Side-chain choices for a nanobody against a Lactobacillus gigeriorum PRD domain

The site on this PRD domain-containing protein from Lactobacillus gigeriorum posed a problem of mixed chemistry. Its mostly helical surface interspersed isoleucine, valine and phenylalanine with histidine, asparagine and charged residues. A binder had to cover the hydrophobic parts without stranding polar groups away from water or a hydrogen-bond partner.

Target sequence: MVLLLSKNAKDLLEKIHDSSLYLKVISFVQGLIDKNQLEPTEIQEKVLVNHLIEMVGRAKNGTALEEVDPVIFSNVSNSSLELADKVVKYIEKNIGKLSESEKYVLSIHFENMIIN

Starting nanobody: QVQLQESGGGLVQAGGSLRLSCAASGRTSSNFAMGWFRKAPGKEREFVAAIFLYESFTYYADSVKGRFAFSRDNAKNTVYLQMNSLKPEDTAVYYCVASNLNFGRLIRPSAYDYWGQGTQVTVSS

Structure prediction before any mutation:
């Protein structure tokens, strides 16, 4: 299986007129998962794919995720935050701006894969 | 310290509906997953549904998919389980659950740090 996240994305993206940017972000994140030898469960993959699709949508539409208090994420590992930051930077370079909250919320997905 | 209070259980005929509520209180800001489990007599606790903070996605057990709808009101720290097309096999004590920042696997009871006292749902034939 070359792209497990894109397999989980198929049904969710079926109703999106132009899914090319969504698939690029999903592929980038799959690359990060593979490079860092993370092993998400099937449930974790589905939740992450849904999150990435919504995240790309927010970047495209210029909408913002609600603000979060960074202190509540103080127990998230630096590795998870770094992975999330790479994804945020990739989206910002290729699609559009994201709020600071996006890094923190996305980092939870990576943290759960690390502690599996 | 999080406290979970379920309500809305009761007796209903097969095919009927019930809506469960769970109000969370205490230090709720770091609850990144909330969900429902159920326990029938002589059976292990079974995962029903869960939702993550900041996510629109709800994960359901296959046995309830299409019949149950889970929702969350973050402003009120409350979650709801709308149970439709109820069957006698849905009879169980339903537990509201919550997990802290670093949660484990969603379908296992050990993934959840906080448990409510439970509310009985009885579906008669």
């Amino acid at each position: 299986m070359v792209l497990l996240l894109s397999k989980n994305a198929k049904d969710l993206l079926e109703k999106i007129h132009d899914s090319s940017l969504y698939l690029k972000v999903i592929s980038f994140v799959q690359g990060l998962i593979d490079k860092n030898q993370l092993e998400p469960t099937e449930i974790q993959e589905k939740v992450l794919v849904n999150h990435l699709i919504e995240m790309v949508g927010r970047a495209k539409n210029g909408t913002a995720l609600e603000e979060v208090d960074p202190v509540i994420f103080s127990n998230v590992s630096n590795s998870s935050l770094e992975l999330a930051d790479k994804v945020v930077k990739y989206i910002e370079k290729n699609i559009g701006k994201l709020s600071e909250s996006e890094k923190y919320v996305l980092s939870i997905h990576f943290e759960n894969m690390i502690i599996n | 310290q999080v406290q979970l209070q379920e309500s809305g259980g009761g007796l209903v005929q097969a095919g009927g509906s019930l809506r469960l509520s769970c109000a969370a209180s205490g230090r709720t800001s770091s609850n990144f997953a909330m969900g429902w489990f159920r326990k029938a007599p002589g059976k292990e606790r079974e995962f029903v549904a869960a939702i993550f903070l900041y996510e629109s996605f709800t994960y359901y057990a296959d046995s309830v998919k299409g019949r149950f709808a889970f929702s969350r009101d973050n402003a009120k720290n409350t979650v709801y389980l709308q149970m439709n097309s109820l069957k006698p096999e849905d009879t169980a004590v339903y537990y509201c659950v919550a997990s802290n920042l670093n949660f484990g696997r969603l379908i296992r009871p050990s993934a959840y740090d906080y448990w409510g006292q439970g509310t009985q749902v009885t579906v008669s034939s």

The structures and binding effects described here were all computed by modelling, not measured. Numbering runs sequentially along each chain and follows no antibody scheme. Each variant was built on, and compared with, the best design so far, called the parent.

1. Tyrosine in place of Phe103 and valine in place of Leu106, both in CDR3, were predicted to be helpful. Tyr103 kept the packing against target Ile108 and the backbone hydrogen bond to target Asn112, but no longer packed on the latter. Val106 still covered target Ile43. In CDR2, Glu55 gained contact with target Val47, and Phe57 with target Lys46. The binder may have settled more closely, though neither substitution could be credited alone. This variant became the parent.

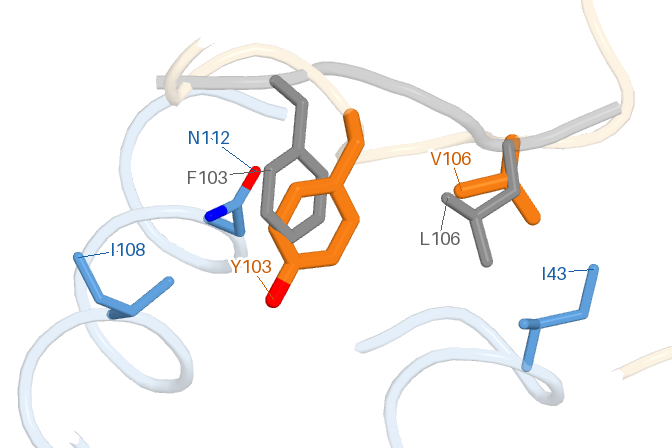
Tyrosine for Phe103 and valine for Leu106 near target Ile43, Ile108 and Asn112, with old side chains gray, new ones orange and target residues blue. The close-ups each come from a single predicted structure, whose polar contacts are dashed; the text goes by what most predictions agree on, which may be fewer bonds.

2. Phenylalanine in place of Ser29 and asparagine in place of Phe32, in CDR1, were predicted to be harmful. Phe32 had covered target Ile72, Phe73 and Ile108, whereas Asn32 reached only Ile108. Ser29 had grazed target Ile72, but Phe29 found no lasting contact. Binder Gly104 also lost its backbone hydrogen bond to target Asn112. Hydrophobic cover had apparently been surrendered without compensation, and the parent stayed.

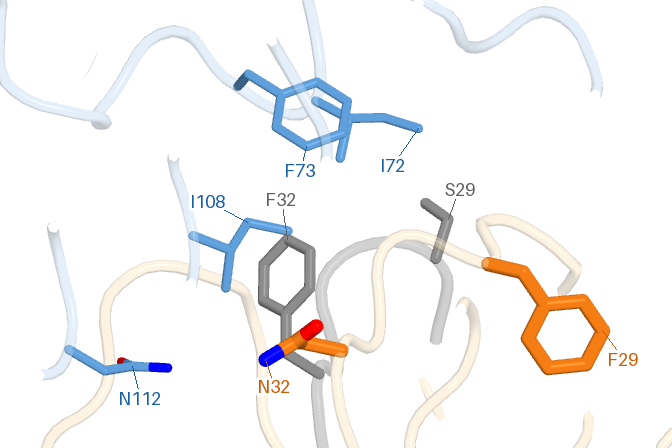
Asparagine for Phe32 and phenylalanine for Ser29, with target Ile72, Phe73, Ile108 and Asn112.

3. With phenylalanine in place of Tyr54 in CDR2 and isoleucine in place of Asn102 in CDR3, the net effect was predicted to be harmless, with no real gain. Phe54 kept target Val105 and added Ile108. Asn102 had only brushed target Asn112 and Ile115, while Ile102 packed against Glu111 and Ile115. The added contacts did not explain the level result, and opposing effects were possible. Neither substitution was kept.

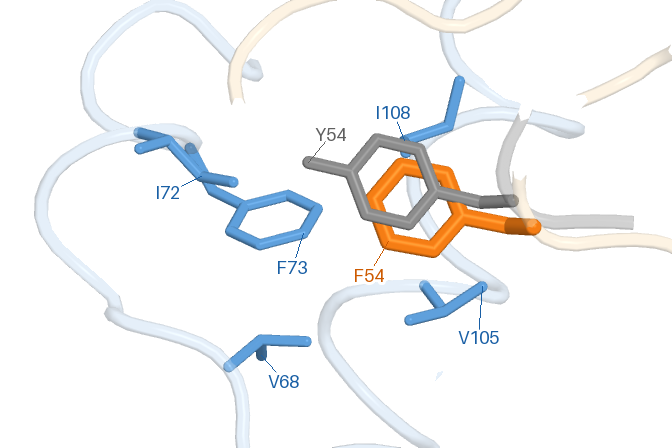
Phenylalanine for Tyr54 among target Val68, Ile72, Phe73, Val105 and Ile108.

4. Arginine in place of Phe52 in CDR2, with proline in place of Val106, was predicted to be very harmful. The old residues had rested on target Val47 and Ile43, respectively, and the variant had no reliable bound arrangement. Arginine would have brought charge to a hydrophobic contact, while proline could have distorted CDR3. Either might have been responsible.

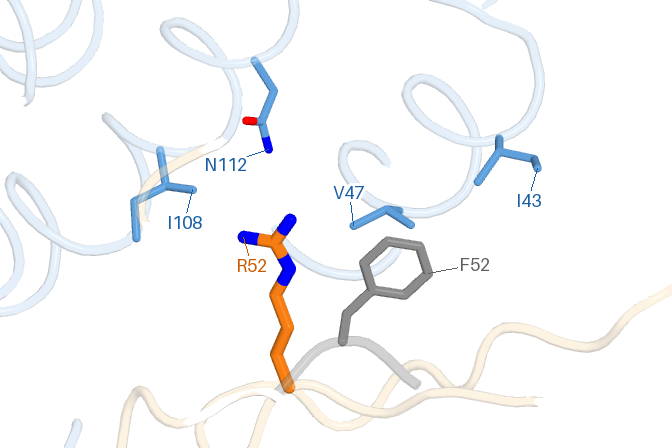
Arginine for Phe52, with target Ile43, Val47, Ile108 and Asn112.

5. Tyrosine in place of Phe52 and lysine in place of Tyr59 were also predicted to be strongly harmful. The parent's CDR2 rings had packed on target Val47 and Ile43, but this variant could not be placed with confidence. The extra hydroxyl may have lacked room or a partner, and lysine was probably a poor cover for isoleucine, particularly with target Lys46 nearby.

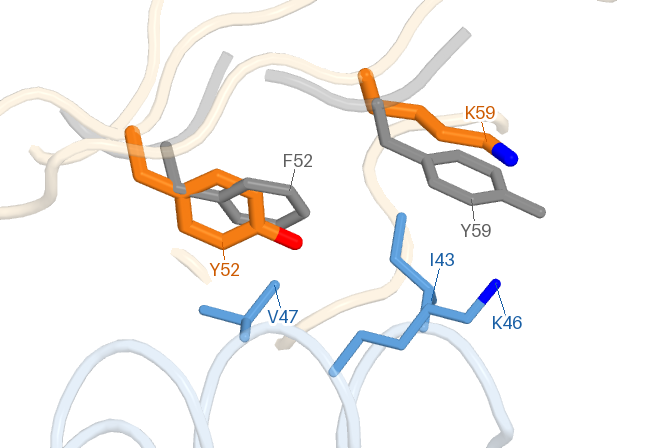
Tyrosine for Phe52 and lysine for Tyr59 beside target Ile43, Lys46 and Val47.

6. Phenylalanine in place of Ser29, asparagine in place of Phe32 and isoleucine in place of Asn102 were together predicted to be very helpful. Ile102 turned a glancing contact into packing on target Ile108, Glu111 and Ile115. Phe29 now rested on target Ile72, although Asn32 merely skimmed Ile108. Binder Tyr54 gained target Ile108 and Tyr103 added a hydrogen bond to target Asn112, while Phe57 left target Lys46. Only Ile102 distinguished this design from variant 2, so it made the difference in this background, plausibly by extending the hydrophobic cover. All three substitutions passed into the new parent.

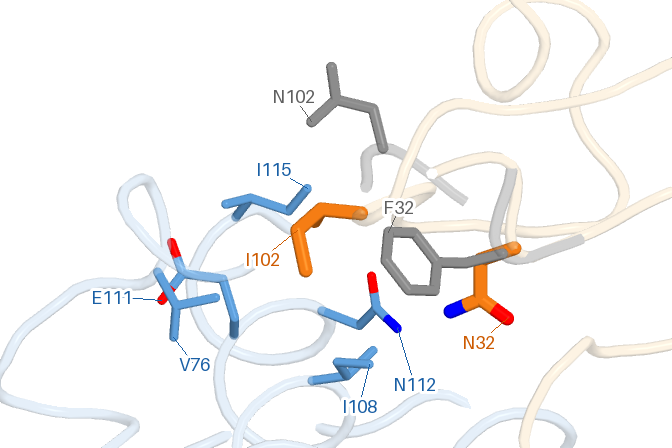
Isoleucine for Asn102 and asparagine for Phe32, with the old binder laid onto the new pose, near target Val76, Ile108, Glu111, Asn112 and Ile115.

7. Leucine in place of Asn31 in CDR1 and phenylalanine in place of Tyr54 were predicted to be harmful. Neither residue at 31 touched the target consistently. Tyr54 had spanned target Val68, Val105 and Ile108, but Phe54 held only Val105. Binder Tyr103 lost its added hydrogen bond, although Glu55 gained packing on target His109 and Phe57 on target Lys46. Tyrosine may have seated the loop better, which would also fit Phe54 offsetting a gain in variant 3. The parent was retained.

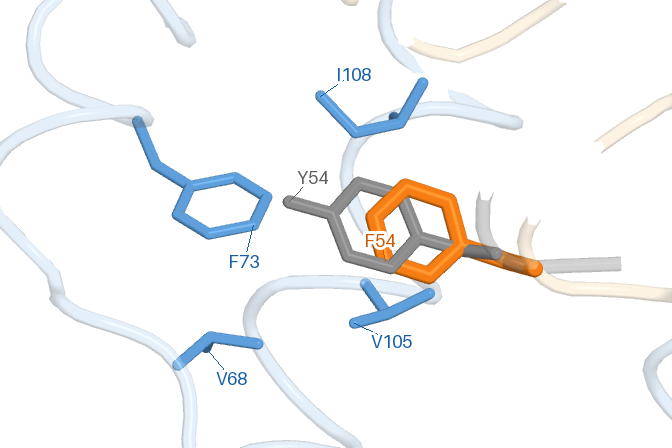
Phenylalanine for Tyr54, with target Val68, Phe73, Val105 and Ile108.

8. Glycine in place of Phe52 and aspartate in place of Glu55 were predicted to be severely harmful. Both original residues had packed on target Val47, and binder Glu55 had hydrogen-bonded to target His51 and His109 despite the like charge of target Glu54 nearby. No trustworthy complex emerged. Glycine would have left a gap, and the shorter acid may have fallen short of the histidines.

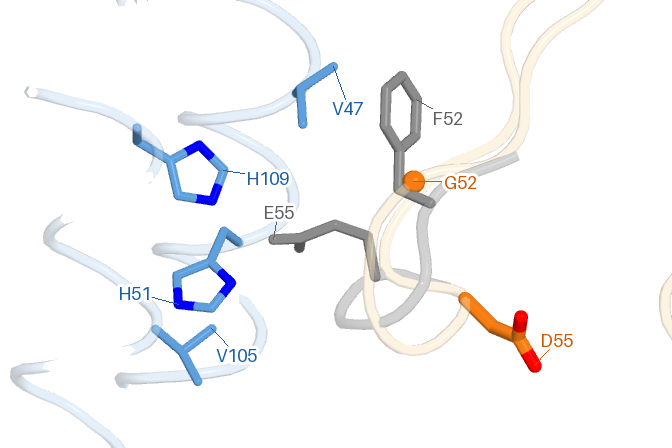
Aspartate for Glu55 and glycine for Phe52, laid onto the parent's pose, with target Val47, His51, Val105 and His109.

9. For tyrosine in place of Glu55 with phenylalanine in place of Ile102, the effect was predicted to be very harmful, and the binding position was left uncertain. Tyrosine removed the charge near target Glu54, but also the carboxylate that had engaged the histidines. A flat ring at 102 may also have fitted target Ile108, Glu111 and Ile115 less well than isoleucine had.

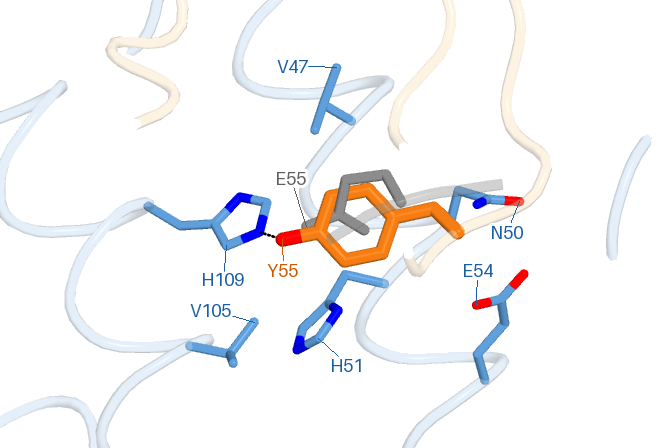
Tyrosine for Glu55 among target Val47, Asn50, His51, Glu54, Val105 and His109.

10. Phenylalanine in place of Tyr54, glycine in place of Ile102 and aspartate in place of Gly104 were predicted to be highly harmful. No dependable pose was found. Phe54 had not been this disruptive before, so suspicion fell on CDR3. Glycine removed the side chain covering target Ile108 and Ile115, and aspartate added bulk and charge where the Gly104 backbone had bonded to target Gln44 and Asn112.

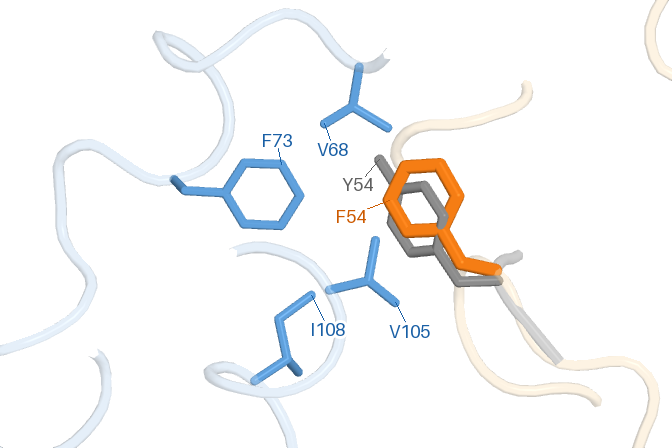
Phenylalanine for Tyr54 next to target Val68, Phe73, Val105 and Ile108.

11. Tryptophan in place of Tyr54 and tyrosine in place of Arg105 were predicted to be very harmful as a pair. Tyr54 had lain against target Val68, Val105 and Ile108, and Arg105 in CDR3 against target Thr41. The variant's placement was unreliable. The indole may have been too large, or the rigid ring at 105 unable to follow arginine's path.

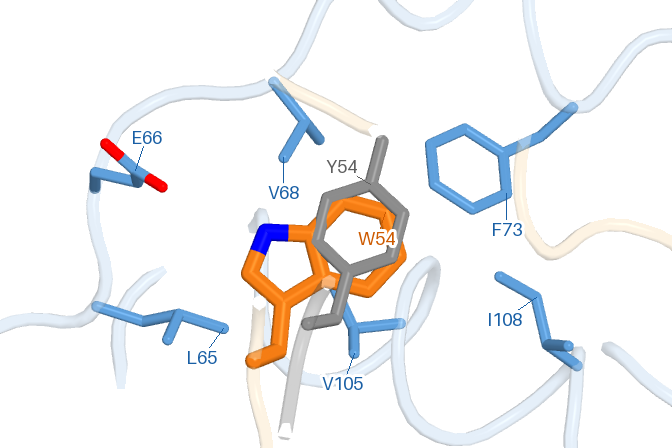
Tryptophan for Tyr54, with target Leu65, Glu66, Val68, Phe73, Val105 and Ile108.

12. Tyrosine in place of Phe52, aspartate in place of Gly104 and methionine in place of Val106 were predicted to be strongly harmful. The parent had used these positions to meet target Val47, Gln44, Asn112 and Ile43, but the variant gave no convincing complex. Tyr52 and Asp104 had each appeared in an earlier large loss, so little could be concluded about methionine.

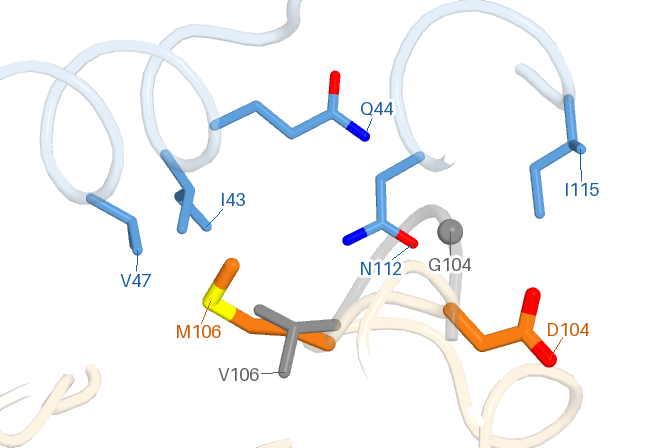
Aspartate for Gly104 and methionine for Val106, laid onto the parent's pose, with target Ile43, Gln44, Val47, Asn112 and Ile115.

13. Isoleucine in place of Ser56 in CDR2, alongside leucine in place of Tyr103, was predicted to be very harmful, leaving no well-defined binding mode. Ser56 had hydrogen-bonded to target Glu54, while Tyr103 had both packed on and bonded to target Asn112. The aliphatic replacements offered no side-chain hydrogen bonds. Since phenylalanine had served at 103 originally, losing the ring may also have mattered.

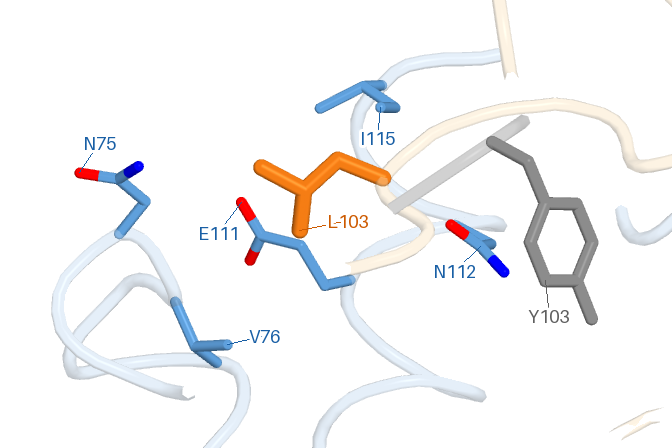
Leucine for Tyr103 near target Asn75, Val76, Glu111, Asn112 and Ile115.

14. Aspartate in place of Glu55 and glycine in place of Ile102 were predicted to be severely harmful. Again the binder could not be positioned reliably. Shortening these side chains probably weakened both the bonds to target His51 and His109 and the packing around target Ile115, though their shares of the loss remained unknown.

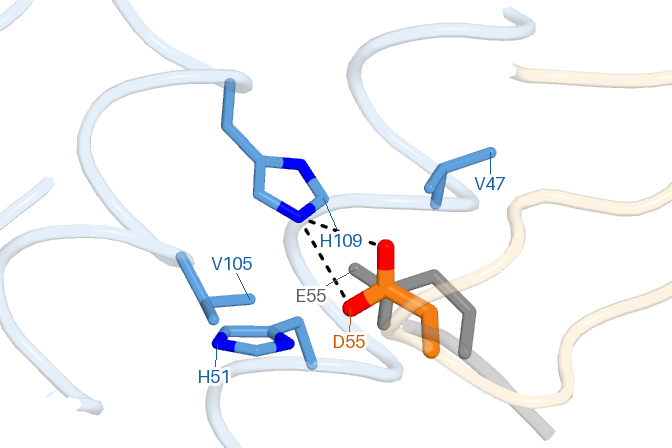
Aspartate for Glu55, with target Val47, His51, Val105 and His109.

15. Serine in place of Gly104 and lysine in place of Arg105 were predicted to be very harmful. Ser104 only grazed target Gln44, Asn112 and Asn116, without glycine's backbone hydrogen bonds, and Lys105 lost target Thr41. Binder Tyr54 and Ile102 both slipped off target Ile108, and Tyr103 lost its added bond to target Asn112. As with aspartate, a side chain at 104 may have prevented the loop's close approach, although lysine could have contributed. The parent from variant 6 still stood.

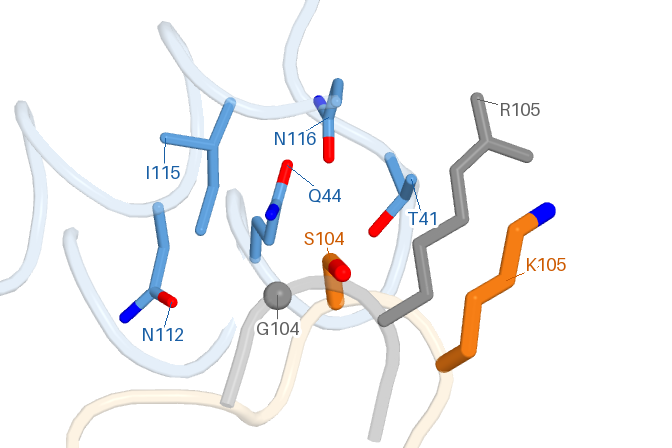
Serine for Gly104 and lysine for Arg105, with target Thr41, Gln44, Asn112, Ile115 and Asn116.

16. Leucine in place of Asn31 and isoleucine in place of Phe52 were predicted to be helpful. Position 31 again made no persistent contact, and Ile52 took over the packing on target Val47. Binder Glu55 added packing on target His109, while Ser56 lost its bond to target Glu54. These contacts did not fully explain the gain, but a compact, nonpolar side chain may have suited Val47, consistent with the losses involving arginine, tyrosine and glycine. Both substitutions were kept.

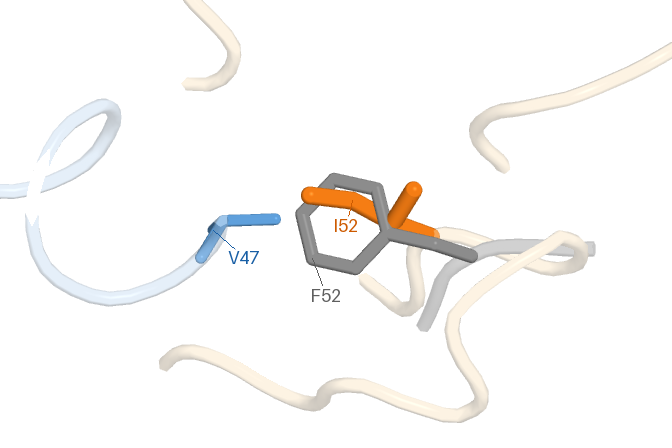
Isoleucine for Phe52 against target Val47.

Variant 16 was the best overall, with a confidently modelled interface and much better predicted binding than the start. It carried Phe29, Leu31, Asn32, Ile52, Ile102, Tyr103 and Val106.

Final nanobody: QVQLQESGGGLVQAGGSLRLSCAASGRTFSLNAMGWFRKAPGKEREFVAAIILYESFTYYADSVKGRFAFSRDNAKNTVYLQMNSLKPEDTAVYYCVASNLIYGRVIRPSAYDYWGQGTQVTVSS

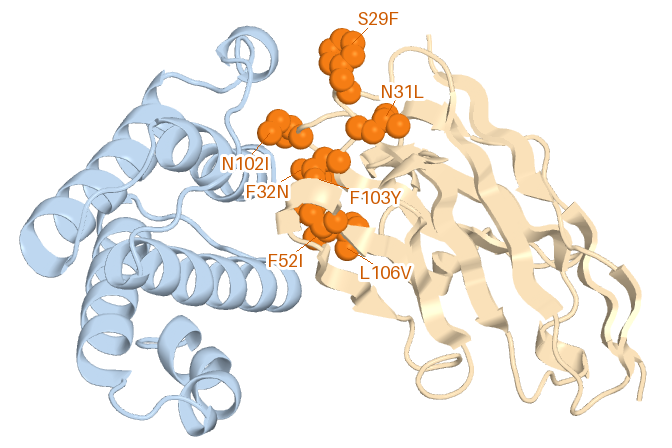
The whole final complex, with the target pale blue, the binder pale orange and side chains that differ from the start as orange spheres.

The predictions favored broad hydrophobic cover. Binder Ile52 and Phe57 met target Val47, and Tyr59 met target Ile43. Binder Phe29, Tyr54 and Leu101 shared the patch formed by target Ile72, Phe73, Val105 and Ile108. The clearest single contribution came from branched, nonpolar Ile102, which reached target Ile108, Glu111 and Ile115 in combination with the CDR1 substitutions.

For the polar groups, the predictions favored a full-length glutamate at binder position 55 for target His51 and His109, tyrosine at 103 for target Asn112, and glycine at 104 for backbone bonds to target Gln44 and Asn112, with Arg105 resting on target Thr41. They disfavored variants with charge, a hydroxyl or no side chain at 52, a different ring at 54, a shorter or aromatic residue at 55, glycine or phenylalanine at 102, or a side chain at 104. Because those substitutions always came with others, each warning remained an inference.